User: What is the target?

Expert: It is an HPr-rel-A system PqqD family protein from Pseudomonadota, or possibly one domain of it.

User: The binder is a 63-residue minibinder. Where does it sit, given these sequences?

Target: MALPRFSALPASALKRVSLGGLEAIYHVPSGITHLLAEPVPDLLDALAQLPPGESVTPAQVLALVAERFDIVGDEPGEAPEAVVAERLAELGALGLVVIARDA

Starting binder: SRRRFRLPHGKLIVSFDPDPRLLAAALRRLFAANPEAKQRFREENPGMTIEEYARQIIAELLS

In silico complex, binder last:
Amino acid sequence: MALPRFSALPASALKRVSLGGLEAIYHVPSGITHLLAEPVPDLLDALAQLPPGESVTPAQVLALVAERFDIVGDEPGEAPEAVVAERLAELGALGLVVIARDA
Amino acid sequence: SRRRFRLPHGKLIVSFDPDPRLLAAALRRLFAANPEAKQRFREENPGMTIEEYARQIIAELLS
């Protein structure tokens, strides 16, 4: 089993409103609202930059974020890819990103 | 100059039905956990209560 990959939802599936350090999201298919603290919206934005249908690993998501941001950790020796992977999995469980698996 | 991306630890997502009272409650919880977000809210929205803001946001989300 390869590492999970993630891709963005279609733009029409989400309604997003920025709240200055937070973001409110309405997930149109489920009718559920989510309030996201920084930097979670930036993960959604990183996936949304990809060509439609393209999926990436958590390490690749981190690389995309690193193109525009300085990555700051809270703990010495932490594994940045694992932190990002855990958050992406949570977003996938909520239906806010698509989880893809290799055939 | 580059913006900073702080690794996403901890409780960062709250989910609820699109109801202004539930959004207001969720905002209070996240502001308590994220004081910088609370300060930005105050600076960007002087004189607005969390309840007024929540009603505007839900209306916008559902529009």

Expert: Its two strands pair with target strands around Asp70 to Val72 and Thr33 to Leu35, and the loop between them passes target Arg87. Its helices cover the target stretch from Lys15 to Tyr26. The structures and binding effects here are model predictions, so experiments might show something different.

User: The first candidate has the binder mutations p.Arg2Asn, p.Leu7Glu and p.Ile13His. What happens?

Expert: Arg2 forms a salt bridge with target Asp70, Leu7 lies against target Ile71 and Pro80, and Ile13 against target Val40, Leu91 and Leu94. The combination is predicted to weaken binding greatly. Asn2 hydrogen-bonds to Asp70, Glu7 trades its packing and strand pairing for a salt bridge to target Arg87, and His13 loses Val40 and Leu91. Lost hydrophobic contact is a plausible cause, though no mutation is isolated.

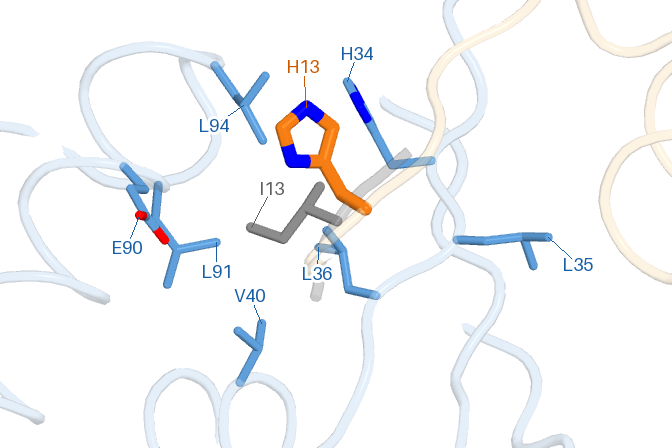
Binder p.Ile13His near target Val40, Leu91 and Leu94, with the old side chain gray, the new one orange and target residues blue. Throughout, dashed lines are the polar contacts of just the one model drawn; only those that persist from model to model count as bonds in the text.

User: What about p.Asp17Gly, p.Arg40Phe and p.Glu60Asp?

Expert: Asp17 grazes target Thr33, Arg40 pairs with target Glu38, and Glu60 rests on target Val17. Computed binding goes down sharply. Gly17 has no steady contact, Phe40 cannot form the salt bridge, and the shorter Asp60 hardly reaches Val17. Any of these could contribute.

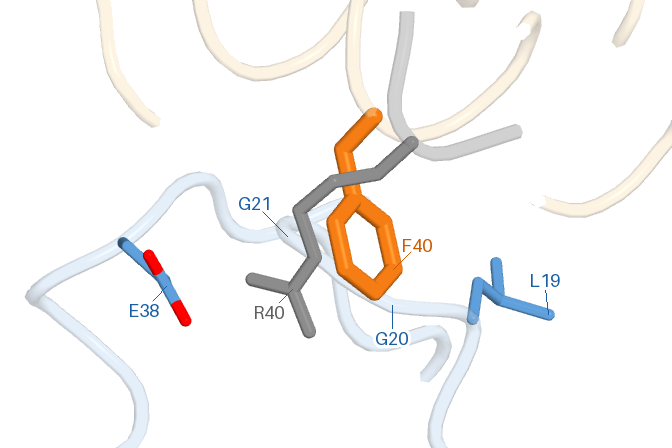
Binder p.Arg40Phe with target Gly20 and Glu38.

User: And p.Ala26Asn?

Expert: Ala26, in the binder's first helix, only brushes target Leu35. The modelled interface improves, and this candidate becomes the baseline. Asn26 is just as peripheral, so the contacts do not explain the gain.

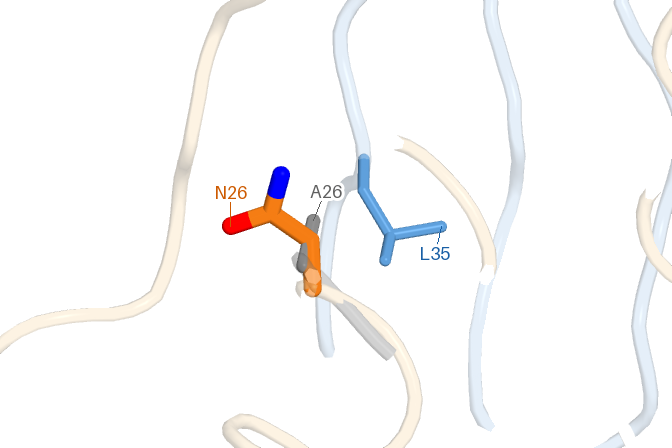
Binder p.Ala26Asn beside target Leu35.

User: What does p.Phe16Trp do?

Expert: Phe16, on the second strand, pairs its backbone with target Thr33 and packs against both Thr33 and target Leu35. The mutation is expected to reduce affinity markedly. Trp16 keeps those contacts and adds target His34, while binder Pro18 loses target Tyr26. The larger ring may displace the neighbouring loop.

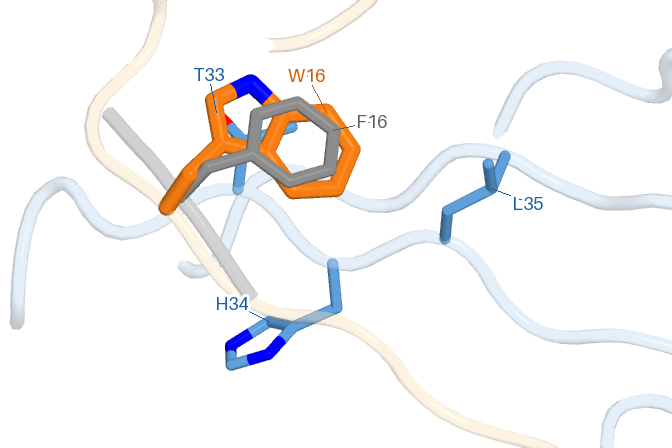
Binder p.Phe16Trp with target Thr33, His34 and Leu35.

User: How does p.Leu27Met fare?

Expert: Leu27, in the first helix, touches target Leu35. The change is predicted to strengthen binding, so Met27 joins Asn26 in the baseline. It keeps Leu35 and also reaches target Leu19 and Leu22, while binder Asn45 gains a hydrogen bond to the Leu19 backbone. A long, flexible, nonpolar side chain seems suited to spanning these leucines.

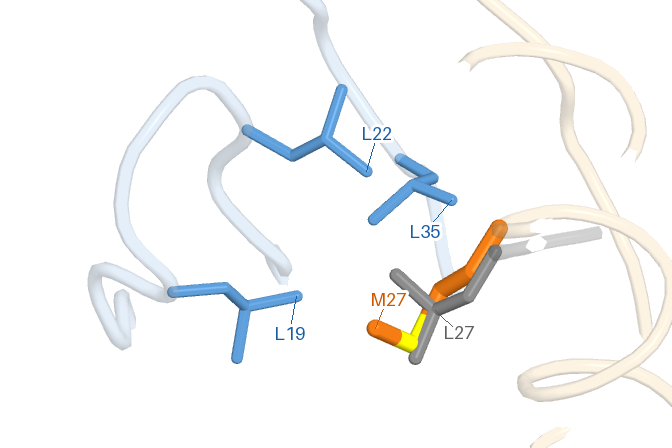
Binder p.Leu27Met among target Leu19, Leu22 and Leu35.

User: What about p.Leu61Ala?

Expert: Leu61, in the third helix, contacts target Lys15, Val17, Ala24 and Tyr26. Computed binding goes down. Ala61 retains only Tyr26, and binder Glu60 slips off Val17. A methyl group may be too small to seat this end of the helix.

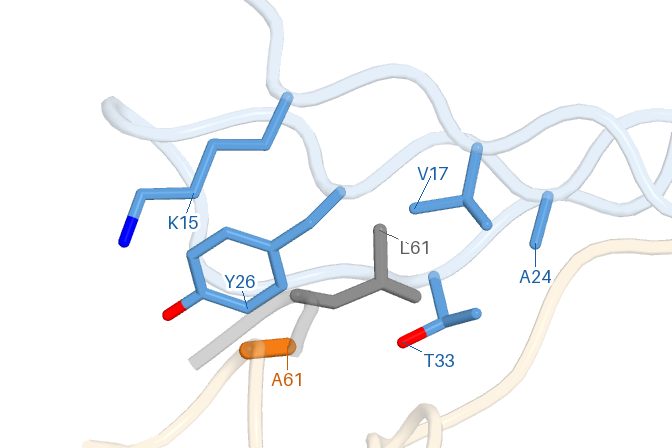
Binder p.Leu61Ala with target Lys15, Val17, Ala24 and Tyr26.

User: Suppose p.Pro8Tyr, p.Leu30Gly and p.Ser63His come together.

Expert: Pro8 touches target Pro39, Val83 and Arg87, Leu30 covers target Leu22 and Leu35, and the Ser63 backbone bonds to target Lys15. The modelled interface deteriorates severely. Tyr8 shifts toward target Gly73 and Glu75, losing the backbone bond to Arg87, while Gly30 and His63 make little contact. Glycine may also loosen the helix, but these effects cannot be separated.

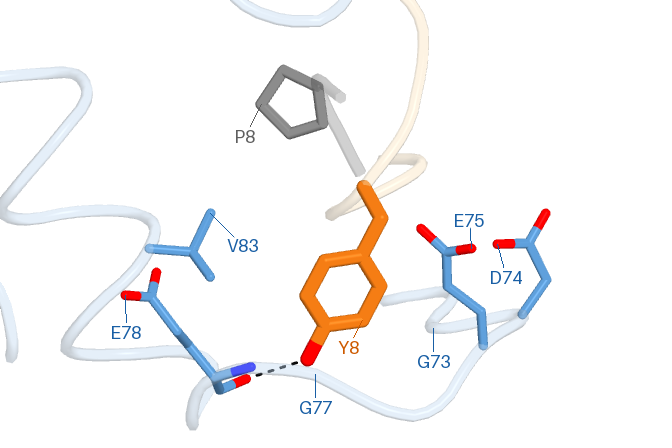
Binder p.Pro8Tyr near target Gly73, Glu75, Glu78 and Val83, with the old binder laid onto the new pose.

User: And p.Leu7Ile with p.Phe16Glu and p.Ile57Ser?

Expert: Leu7 packs against target Ile71, Gly73, Glu78 and Pro80, Phe16 against target Thr33 and Leu35, and Ile57 against target Val17 and Leu19. This set is predicted to impair binding heavily. Ile7 holds Ile71 and Pro80, but Glu16 keeps only its backbone bond and Ser57 scarcely meets its partners. Polar groups facing nonpolar surfaces are the likelier cause.

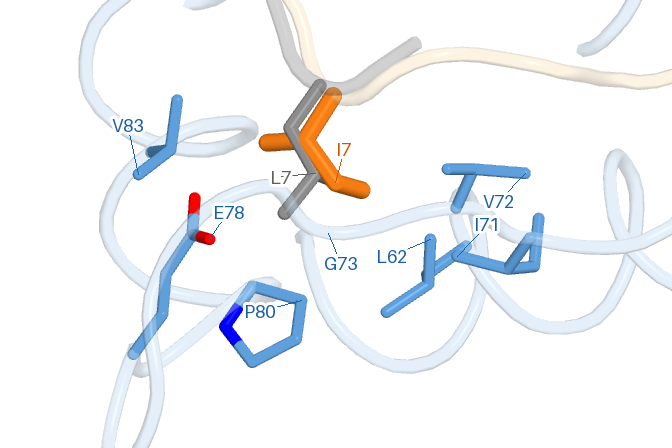
Binder p.Leu7Ile with target Ile71, Pro80 and Val83.

User: What happens with p.Phe16Leu?

Expert: The baseline's Phe16 ring lies across target Thr33 and Leu35. Leucine is expected to reduce affinity. It stays on Thr33 but misses Leu35, and neighbouring binder residues lose packing too. Taken with the tryptophan result, this suggests a site fitted to phenylalanine's size and shape.

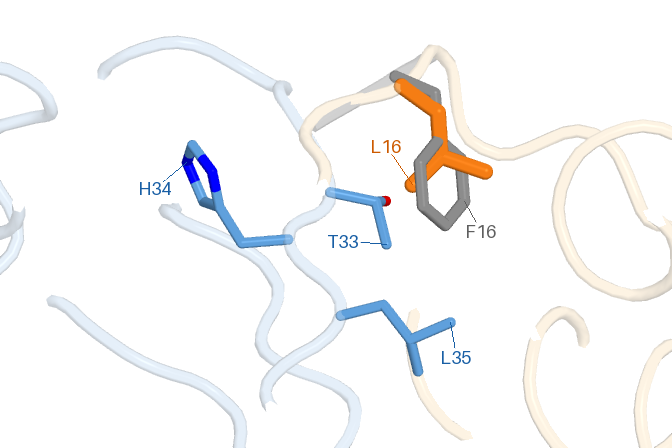
Binder p.Phe16Leu beside target Thr33, His34 and Leu35.

User: And p.Arg4Ser?

Expert: Arg4, on the first strand, leans on target Val72. Computed binding is essentially unchanged, and the baseline keeps arginine. Ser4 only skims the target strand, so this side chain probably contributes little.

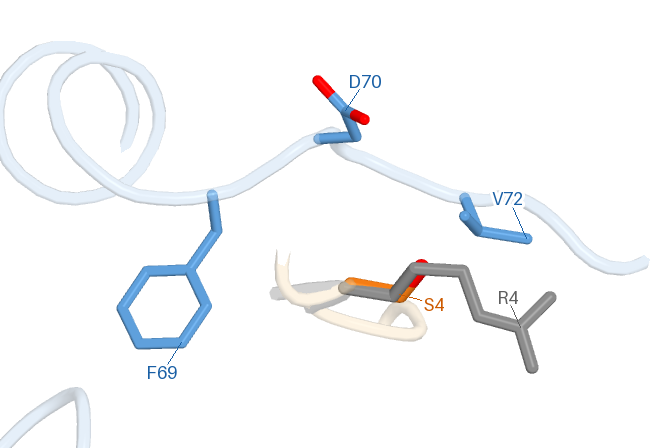
Binder p.Arg4Ser near target Phe69, Asp70 and Val72.

User: What about p.Pro8Asn, p.Phe41Tyr and p.Glu44Arg?

Expert: Pro8 sits by target Pro39, Val83 and Arg87, Phe41 touches target Leu19, and Glu44 grazes target Gly20. The modelled interface holds level, so none is adopted. Asn8 bonds to Arg87 through both side chain and backbone, Tyr41 makes a backbone bond with Gly20, and Arg44 bonds to target Ser18. The new hydrogen bonds may merely offset lost packing and displaced water.

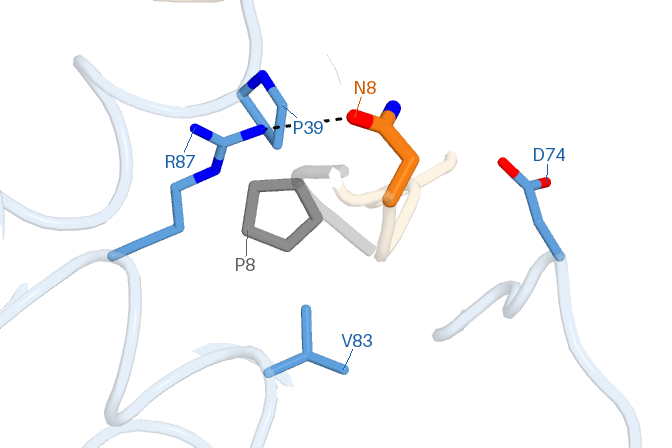
Binder p.Pro8Asn with target Pro39, Val83 and Arg87.

User: How does p.Leu61Ile compare?

Expert: Leu61 spans target Lys15, Val17, Ala24 and Tyr26. Predicted binding stays about the same, and leucine remains. Ile61 packs only on Tyr26, as alanine does, but adds a backbone bond to Lys15. That bond or its greater bulk may account for the difference from alanine.

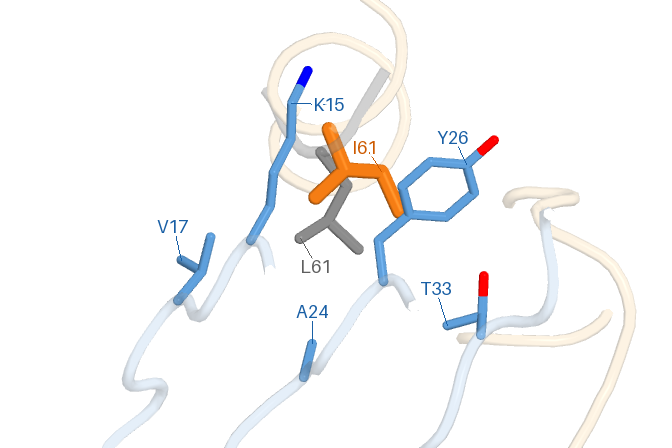
Binder p.Leu61Ile near target Lys15, Val17 and Tyr26.

User: What of p.Arg4Phe, p.Gly10Glu and p.Leu61Glu?

Expert: Arg4 touches target Val72, the Gly10 backbone bonds to target Arg87, and Leu61 covers the patch around target Val17 and Tyr26. Together they are expected to reduce affinity substantially. Phe4 packs on target Asp70 and Val72, Glu10 loses the Arg87 bond, and Glu61 has only a backbone bond to target Lys15. Either glutamate could be responsible, by disturbing the loop or by giving up nonpolar packing.

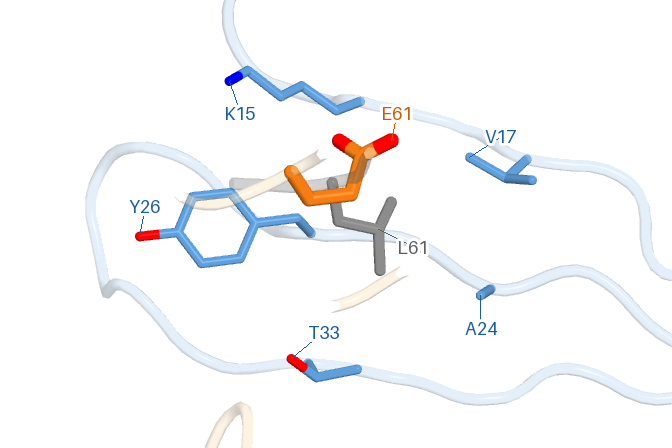
Binder p.Leu61Glu with target Lys15, Val17, Ala24 and Tyr26.

User: And p.Pro8Arg, p.Val14Ile and p.Tyr53Lys?

Expert: Pro8 contacts target Pro39, Val83 and Arg87, Val14 pairs with and packs on target Leu35, and Tyr53 has no steady contact in this baseline. The trio is predicted to improve binding, and all enter the baseline. Arg8 keeps Pro39 and the backbone bond to Arg87, adding a bond to the target Glu38 backbone. Ile14 retains only the strand pairing, and Lys53 lies against target Leu19. The added contacts may help, but no single mutation can be credited.

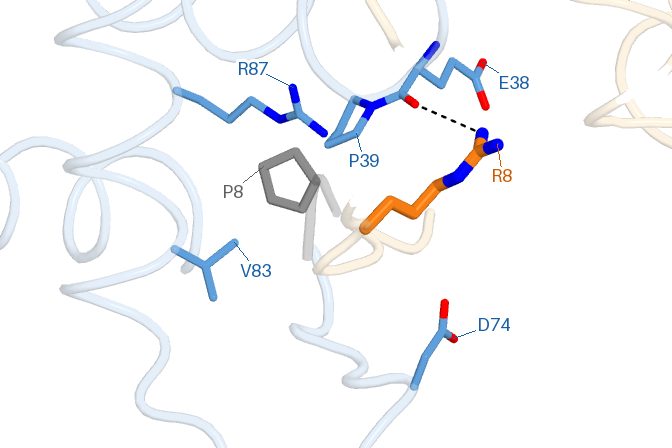
Binder p.Pro8Arg with target Glu38, Pro39 and Arg87.

User: What follows from p.Arg6Ala, p.Phe31Glu and p.Glu60His?

Expert: Arg6 now only brushes target Pro39, Val72 and Asp74, while Phe31 touches target Leu22 and Glu60 target Val17. Computed binding hardly moves, and the baseline stands. Ala6 and Glu31 make marginal contact, and the His60 backbone bonds to target Lys15. Small losses and gains may cancel.

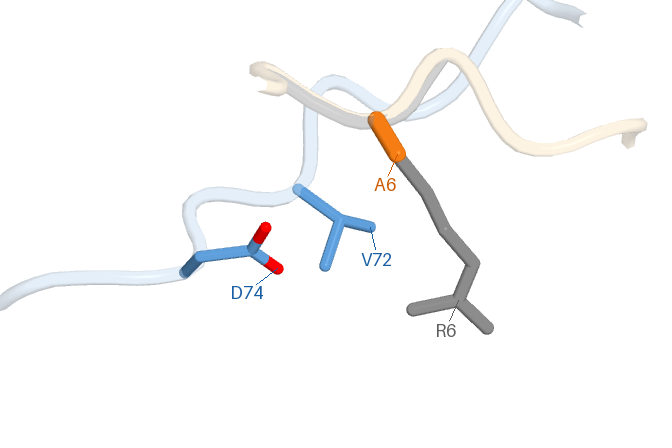
Binder p.Arg6Ala near target Val72 and Asp74.

User: What about p.Leu12Glu?

Expert: Leu12, just before the second strand, bonds to the target Ala37 backbone and packs against Ala37 and target Val40 and Arg87. The mutation is predicted to weaken binding. Glu12 forms a salt bridge with Arg87 but loses Val40, and binder Gly10 loses its Arg87 bond. The charge pair apparently cannot repay those losses.

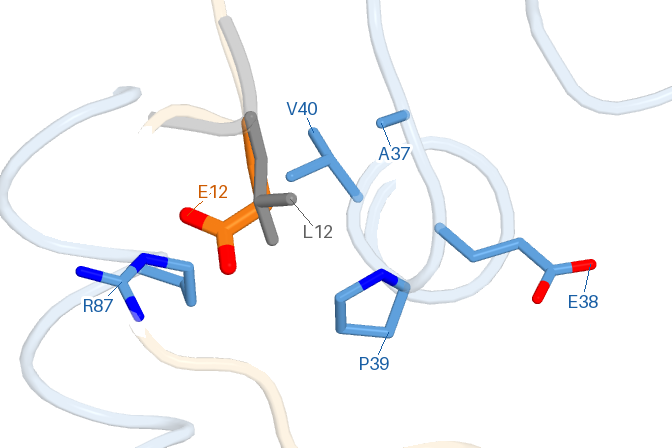
Binder p.Leu12Glu with target Ala37, Val40 and Arg87.

User: And p.Ile57Trp?

Expert: Ile57, in the third helix, sits on target Val17 and Leu19. The modelled interface deteriorates. Trp57 additionally reaches target Ala24, Ile25, Tyr26 and Thr33, but binder Glu60 and Leu61 both come off Val17. The bulky ring probably makes its contacts at its neighbours' expense.

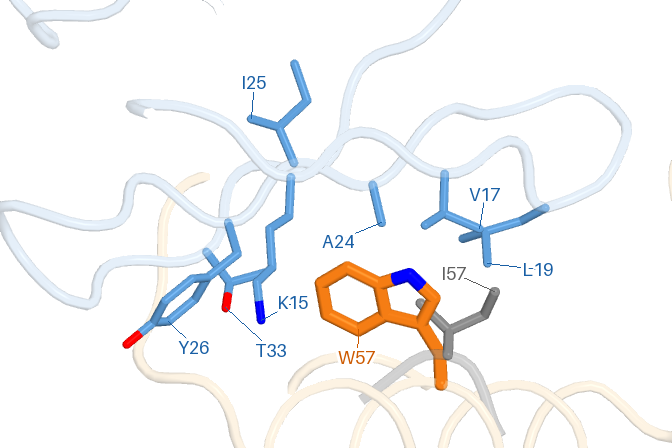
Binder p.Ile57Trp among target Val17, Leu19, Ala24 and Tyr26.

User: What does p.Leu7Ile do alone?

Expert: Leu7 now contacts target Ile71 through Gly73, plus Glu78, Pro80 and Val83. Expected affinity is much the same, and leucine stays. Ile7 preserves Ile71, Pro80, Val83 and the backbone pairing with target Val72, which seems sufficient. This points toward p.Phe16Glu and p.Ile57Ser as the source of the earlier loss, although the baseline has since changed.

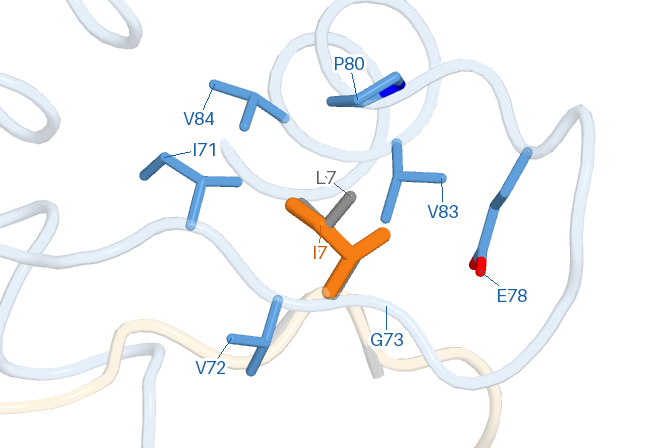
Binder p.Leu7Ile beside target Ile71, Val72, Pro80 and Val83.

User: How about p.Asp17Pro, p.Asn26Ala and p.Glu36Asp?

Expert: Asp17 grazes target Thr33, Asn26 grazes target Leu35, and Glu36 has no steady contact. Computed binding is about level, leaving the baseline in place. Pro17 and Asp36 remain peripheral, while Ala26 packs on Leu35. Asparagine's earlier advantage may depend on context or be masked by the other mutations.

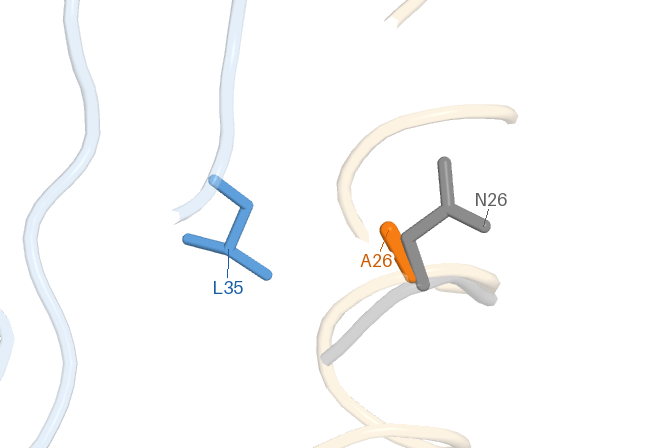
Binder p.Asn26Ala next to target Leu35.

User: Which design is best overall?

Expert: The one carrying p.Pro8Arg, p.Val14Ile, p.Ala26Asn, p.Leu27Met and p.Tyr53Lys. It is predicted to bind far better than the start, with a confidently modelled interface.

Final binder: SRRRFRLRHGKLIISFDPDPRLLAANMRRLFAANPEAKQRFREENPGMTIEEKARQIIAELLS

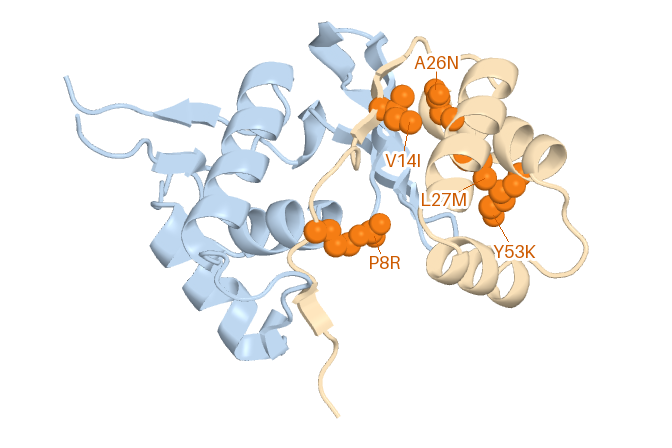
The whole final complex, with the target pale blue, the binder pale orange and side chains that differ from the start as orange spheres.

User: So what does this target want from a binder?

Expert: The predictions favor backbone pairing along both target strand edges, supported by well-fitted nonpolar side chains. Binder Phe16 suits target Thr33 and Leu35, Met27 spans target Leu19, Leu22 and Leu35, and Leu12 covers target Val40. Against the target patch around Val17 and Tyr26, they favor isoleucine at binder position 57 and leucine or isoleucine at 61. Either also serves at 7, against target Ile71 and Pro80.

Binder Phe5, Ile13 and Leu30 make further hydrophobic contacts, though none is varied alone. The same caution applies to binder Arg2 and Arg40, which pair with target Asp70 and Glu38, and to Arg8 and Gly10, whose backbones hold target Arg87. Binder position 4 tolerates serine.

The predictions disfavor tryptophan at binder positions 16 and 57, smaller residues such as leucine at 16 or alanine at 61, and trading nonpolar packing for a charge pair, as at 12.